Side-chain swaps in a nanobody directed at an iron-sulfur cluster biosynthesis family protein

Target, from Periweissella cryptocerci (possibly one domain of the protein): MQLKIDEGVQQEIARYTDENSRILFLYEDGVSPYSHVGEIAMMISMVIIIIDKDQPYLEWFDDTIDTTMGAWPVKGYSKAYLDQDMELYIKPFGDIALKSESSVIDDTVVIRDERVAKKVLSK

Starting nanobody: EVKLVESGGGLVQPGGSLRLSCAASGSTFIAAIMGWYRQTPGKQRDLVADIQSNGNSAYGDSVKGRFTISRDNTKNTVYLQMNSLKPEDTAVYYCYGIFRGSGAYWGQGTQVTVSS

In silico complex, binder last:
Amino acid sequence: MQLKIDEGVQQEIARYTDENSRILFLYEDGVSPYSHVGEIAMMISMVIIIIDKDQPYLEWFDDTIDTTMGAWPVKGYSKAYLDQDMELYIKPFGDIALKSESSVIDDTVVIRDERVAKKVLSK
Amino acid sequence: EVKLVESGGGLVQPGGSLRLSCAASGSTFIAAIMGWYRQTPGKQRDLVADIQSNGNSAYGDSVKGRFTISRDNTKNTVYLQMNSLKPEDTAVYYCYGIFRGSGAYWGQGTQVTVSS
């Protein structure tokens, strides 16, 4: 299972990351420490999660996918909603989307910054 | 049926060094991520370091510059070189690995004690 990350998407992710960052690829179904409670019942989407490298993830994100930016932890069961060859790309108006060879899987993939150090400093 | 076998723990004086090893068996594929967490009594496990198969590595803030993680993909083995050890590094060190399509696995832990 492979995820190509277009150069424009890589640049957007880099705005939220540093040497102390880890990238997770979340199927947002309300099941993880980085899920938003209000989203549990309402929406299913793919989310690029940025955490500090020492934040916990292994209890929920127990598998990986190979990407252009290295291996990204995922929830193993979420692979059922993904294809073998995928691409994250920038749409004409700047939204990030996820596609396979045959279809668009999610036409609005968001970046969510869940870093504890960043949140504390930003307030 | 992946098994992680740890070695290299023990007692060492402050300022000393230890080298931990963790070998994975029961998989024909290399781990996507291997690494180490540590736990002191009454606390949650903290990241020490991990490393991806491509060499990308991460360190906990308290060990940066003192510890070095490395891996041998041909042996499915991860190493942790611990230098300039301090009493606060005293903990049980748990190896872990994430194997694509198989899940995450933990070792049994190895005690590291830094005492004068």

The site combined strand residues, including Arg22, Asp62 to Thr64 and Asp66, with loop residues such as Lys53 and Leu58. At the outset, the binder's CDR1 rested on target Thr64, CDR2 reached Arg22, Lys53 and Ala71, and CDR3 lay along the acidic strand and joined framework aromatics around Leu58. Numbering was sequential along each chain and followed no antibody scheme. All structures were computed rather than measured, so every effect on binding is a prediction. Each mutant was built on the best design so far, called the template, and compared with it.

Following I33V, the complex was predicted to be less stable. Ile33 in CDR1 had packed against target Thr64, and the mutant could not be placed reliably. Valine is one carbon shorter and may have reached that threonine less well. The starting design remained the template.

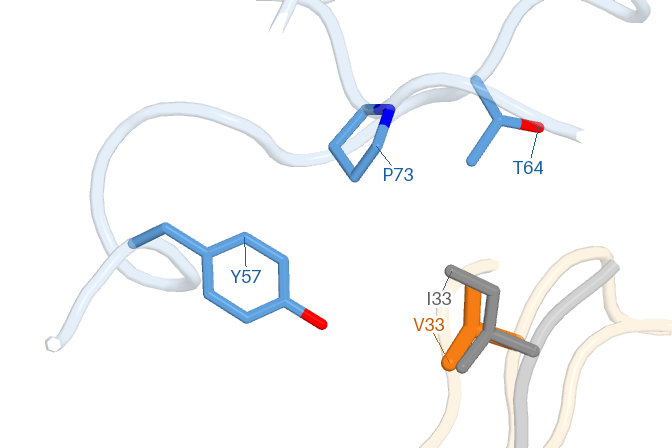
I33V near target Tyr57, Thr64 and Pro73, with the old side chain gray, the new one orange and target residues blue. These views use one predicted model apiece and draw its polar contacts as dashes; a bond that most other predictions lack is treated as absent in the text.

For binding, I33V with Y59L and I98L was predicted to be harmful. Binder Tyr59 in CDR2 had only grazed target Asn20 and Lys53, whereas Ile98 in CDR3 had lain against Leu58, Asp63 and Thr64. No dependable binding mode emerged. Since I33V was already unfavorable alone, the other swaps could not be judged.

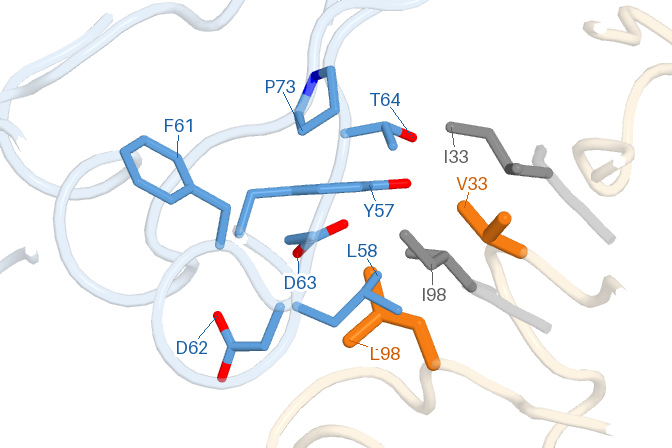
I98L and I33V near target Leu58, Asp63 and Thr64.

When I33L, S57G and G101A were applied, contact with the target was expected to weaken. Besides Ile33 on Thr64, these swaps involved binder Ser57 in CDR2 and Gly101 in CDR3, whose backbone-mediated hydrogen bonds went to target Lys53 and Asp63, respectively. Adding or removing glycine can alter a loop's shape, but the mutant's placement was uncertain and no single cause could be assigned.

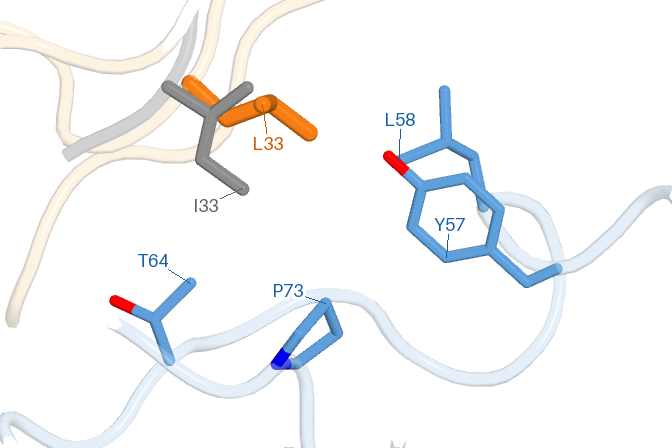
I33L near target Tyr57, Leu58, Thr64 and Pro73.

Predicted affinity following D50F, A58G and Y59L decreased relative to the template. In CDR2, Asp50 had formed a salt bridge with target Arg22, Ala58 had touched Lys53, and Tyr59 had made only marginal contact. The mutant lacked a credible pose. Phenylalanine cannot supply the negative charge, a plausible cost that was not separated from the other swaps.

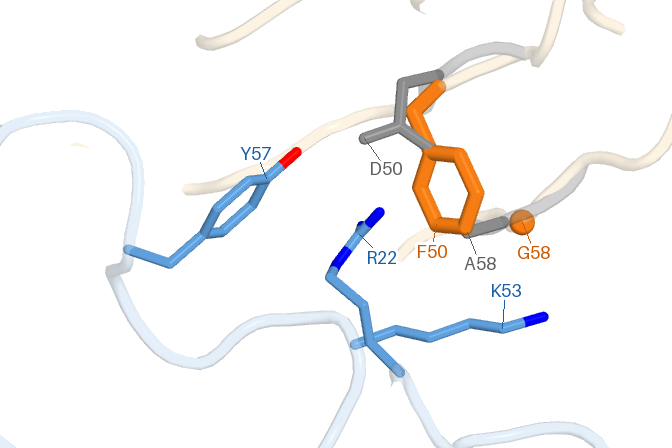
D50F and A58G, overlaid on the template's pose, near target Arg22, Lys53 and Tyr57.

After N54G, Y96W and R100Y, the binder was predicted to bind more loosely. Asn54 in CDR2 had brushed target Gly70, while in CDR3 Tyr96 had packed on Leu58 and Arg100 had paired with Asp66. The model did not settle on an arrangement. Losing that charge pair or crowding Leu58 with tryptophan could each have contributed.

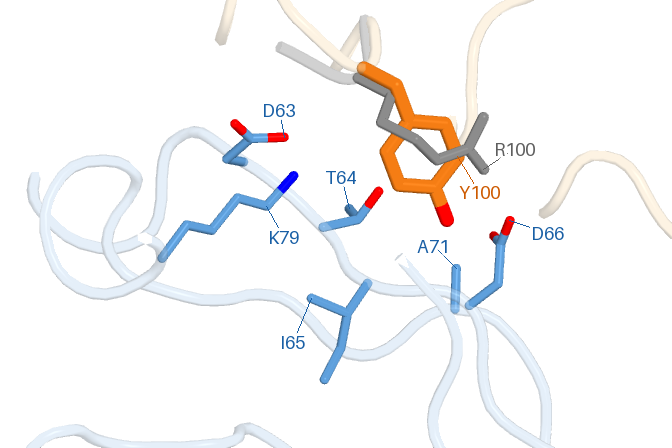
R100Y, overlaid on the template's pose, near target Asp63, Thr64, Asp66 and Lys79.

Versus the template, the N56R mutant was predicted to be the weaker binder. Asn56 in CDR2 had only skimmed target Met69, and with the long, charged arginine the complex was poorly defined. So faint an original contact did not explain the loss.

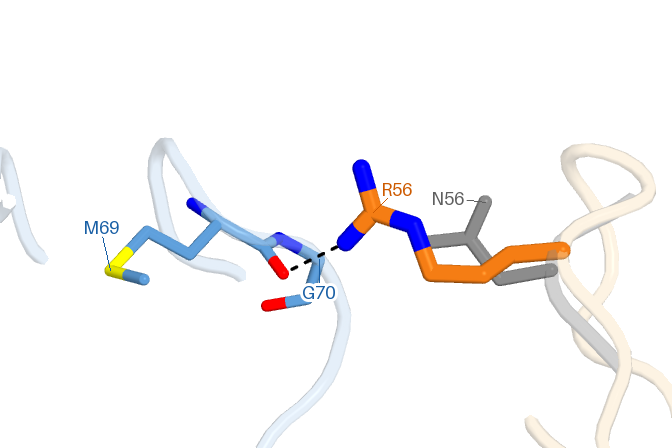
N56R near target Met69 and Gly70.

Following A104V, the complex was predicted to be far more stable. Ala104 in CDR3 had touched only target Asp62, and valine kept that contact while also reaching Leu58. Its extra methyl groups probably filled out the hydrophobic cluster around that leucine. Elsewhere, framework Lys64 gained a salt bridge with target Glu19, and binder Ser57 lost its hydrogen bond to Lys53. This mutant became the template.

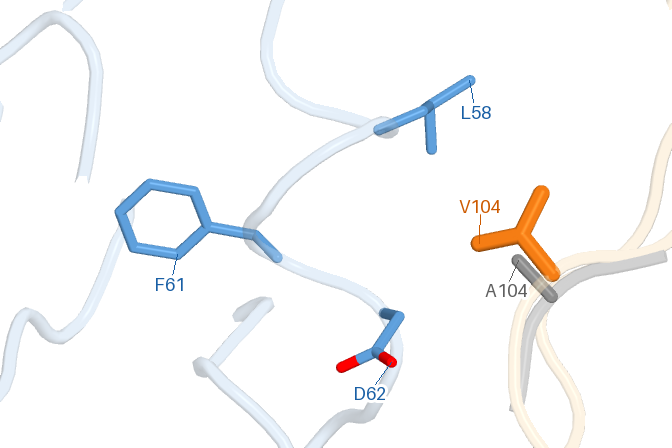
A104V near target Leu58, Phe61 and Asp62.

For binding, A32V was predicted to be harmful. Both alanine and valine at this CDR1 position packed against target Thr64, so the contacts gave no clear reason. A branched side chain may have fitted less comfortably so close to the strand.

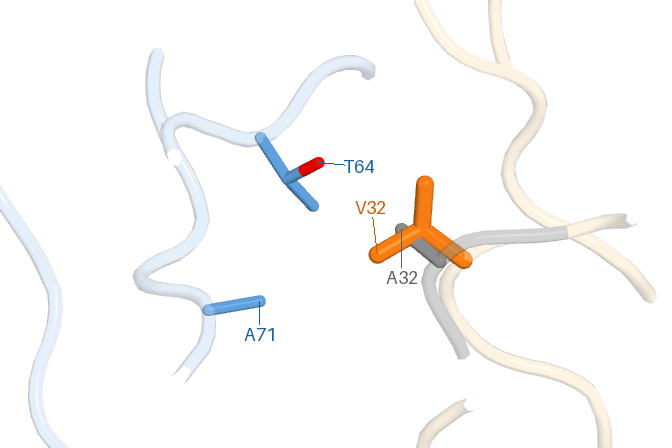
A32V near target Thr64 and Ala71.

When A32L, N54T and N56V were applied, contact with the target was expected to weaken sharply. Binder Ala32 had sat against target Thr64, and the CDR2 asparagines had lightly touched Gly70 and Met69. No reliable pose was found. Crowding by leucine would agree with the A32V result, although the other swaps may have shared the blame.

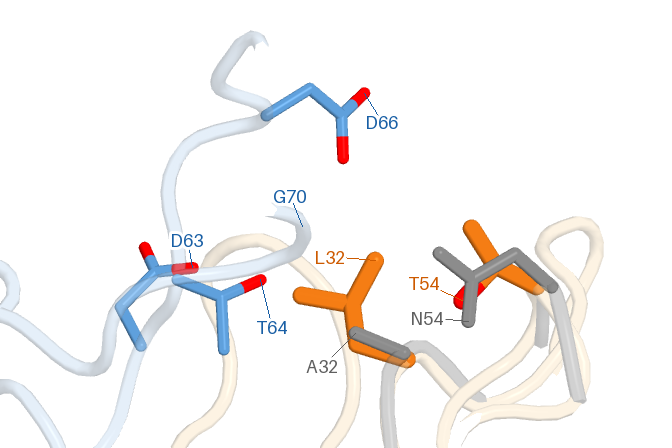
A32L and N54T, overlaid on the template's pose, near target Thr64, Asp66 and Gly70.

Predicted affinity following I98Y fell steeply relative to the template. Binder Ile98 had nestled among target Leu58, Asp63 and Thr64 at the heart of the interface, and with tyrosine the binding mode became uncertain. The space probably suited a compact aliphatic group better than a long, rigid ring.

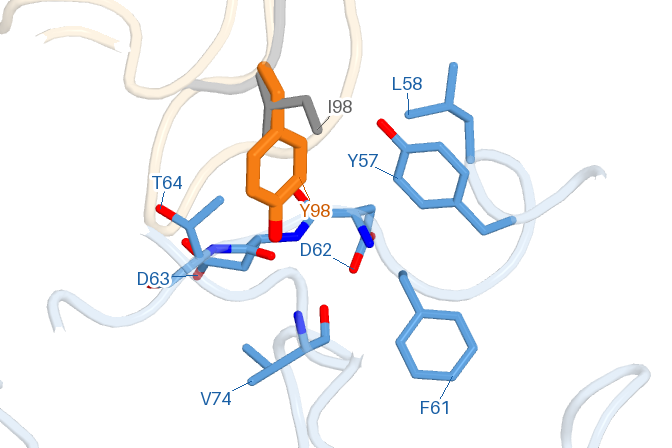
I98Y, overlaid on the template's pose, near target Leu58, Phe61, Asp63 and Thr64.

After G103N, the binder was expected to bind more loosely. Asparagine in CDR3 remained as marginal to target Asp62 as glycine had been, while the salt bridge between binder Arg100 and target Asp66 disappeared. Replacing the flexible glycine may have shifted the loop.

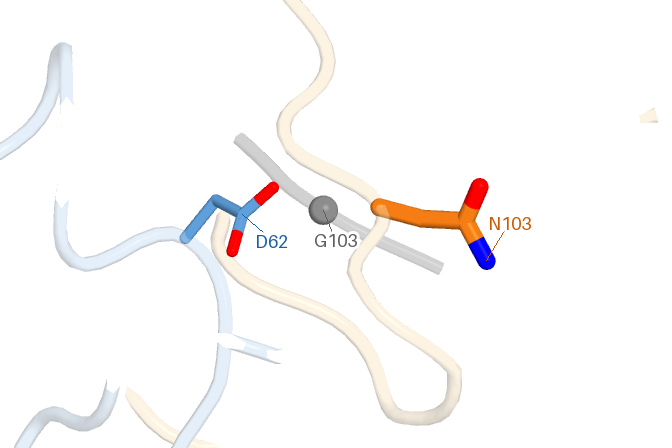
G103N near target Asp62.

Versus the template, the Y96I mutant was predicted to be about as good a binder. Isoleucine packed against target Leu58 as tyrosine had, and binder Ser57 regained its hydrogen bond to Lys53. This suggested that hydrophobic contact mattered more here than the ring or hydroxyl. The template kept Tyr96.

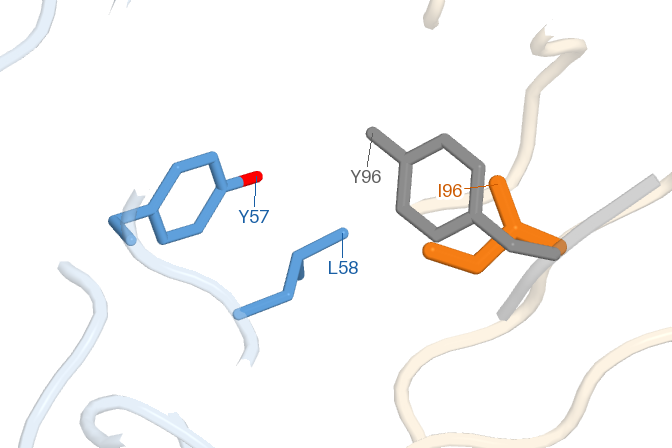
Y96I near target Tyr57 and Leu58.

Following D50E, Y96F and R100V, the complex was predicted to be far less stable, and its geometry was unresolved. Glutamate lengthened the binder's partner for target Arg22, phenylalanine removed a hydroxyl beside Leu58, and valine removed the charge facing Asp66. Given the tolerance of Y96I, disturbed salt bridges seemed the likelier cause, though neither was tested alone.

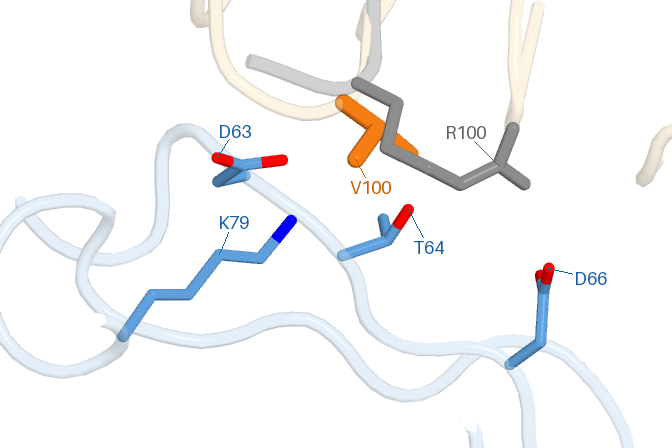
R100V, overlaid on the template's pose, near target Asp63, Thr64, Asp66 and Lys79.

For binding, A58L was predicted to be beneficial. Alanine in CDR2 had touched target Lys53, whereas leucine packed against Arg22, and framework Asp61 gained a salt bridge with Lys53. The larger side chain probably covered the nonpolar stem of the arginine, and the new charge pair may also have helped. The swap joined A104V in the template.

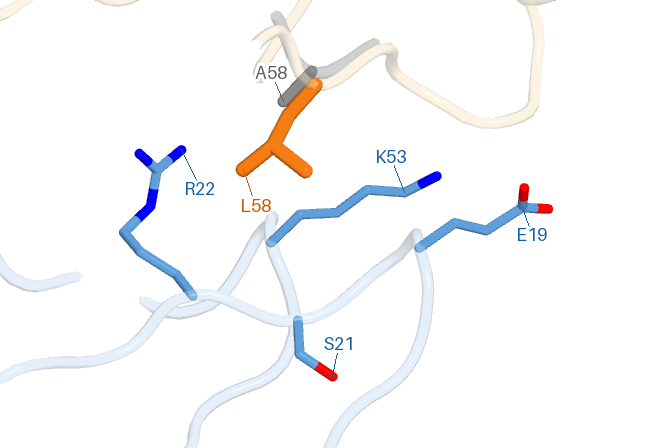
A58L near target Glu19, Ser21, Arg22 and Lys53.

When G103H was applied, contact with the target was expected to weaken overall. Where glycine had scarcely met target Asp62, histidine formed a hydrogen bond with it between the two backbones. Binder Ser102 also gained packing and a hydrogen bond with Asp63, and binder Leu58 reached Lys53. These additions did not explain the outcome, but together with G103N it suggested that the loop preferred glycine's conformational freedom.

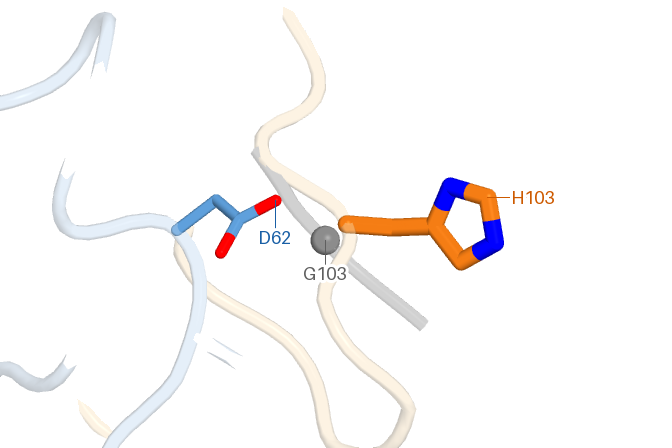
G103H near target Asp62.

Predicted affinity following Q52N dropped greatly relative to the template. Gln52 in CDR2 had packed against target Ala71 and hydrogen-bonded to its backbone, and the mutant had no trustworthy placement. Asparagine carries the same amide on a shorter stem, so it probably could not span the distance.

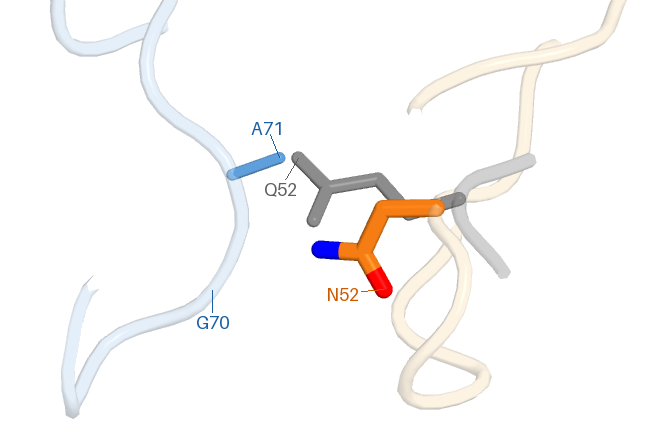
Q52N near target Gly70 and Ala71.

After F29N, S53T and G101D, the binder was predicted to bind more tightly. Binder positions 29 in CDR1 and 53 in CDR2 had no persistent target contact before or after. Asp101 in CDR3 kept glycine's backbone hydrogen bond to target Asp63 and added a salt bridge with Lys79 on a helix, at the price of bringing its charge near that of Asp63. Binder Leu58 also gained contact with Asn20 and Lys53. The salt bridge was a plausible source of the gain, but no mutant isolated it. All three swaps were kept.

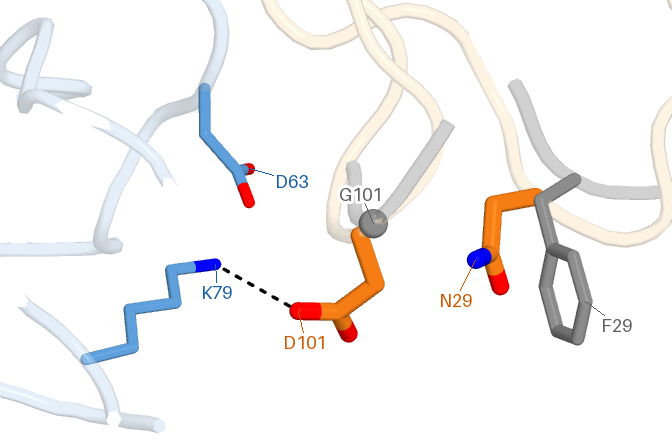
G101D and F29N, with target Asp63 and Lys79.

This mutant was the best design overall. It carried F29N, S53T, A58L, G101D and A104V, had a confidently modeled interface, and was predicted to bind far better than the starting nanobody.

Final sequence: EVKLVESGGGLVQPGGSLRLSCAASGSTNIAAIMGWYRQTPGKQRDLVADIQTNGNSLYGDSVKGRFTISRDNTKNTVYLQMNSLKPEDTAVYYCYGIFRDSGVYWGQGTQVTVSS

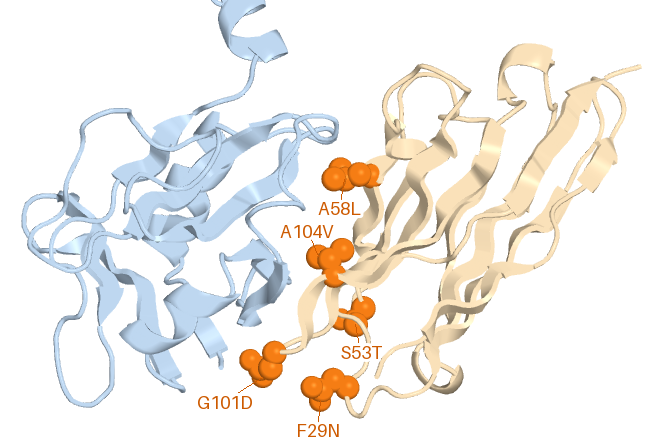
The final complex, with the target pale blue, the binder pale orange and side chains differing from the start as orange spheres.

The predictions favored a snug hydrophobic cluster around target Leu58, supplied by binder Tyr37, Tyr96, Ile98, Val104 and Trp106. Valine fared much better than alanine at 104, and position 96 accepted isoleucine as well as tyrosine. Binder position 58 preferred leucine to alanine beside target Arg22, and position 52 favored the full reach of glutamine toward the Ala71 backbone. Around this core, the best model paired binder Asp50, Asp61, Lys64, Arg100 and Asp101 with target Arg22, Lys53, Glu19, Asp66 and Lys79, respectively, although their individual worth was not established.

The predictions argued against enlarging binder Ala32 or Gly103, shortening Ile33 or Gln52, and placing tyrosine at 98 or arginine at 56. Every mutant that altered Asp50 or Arg100 also fared worse, always alongside other swaps. Overall, the models favored modest added bulk beside target Leu58 and Arg22, complementary charges around them, and small residues at binder positions 32 and 103 along the acidic strand.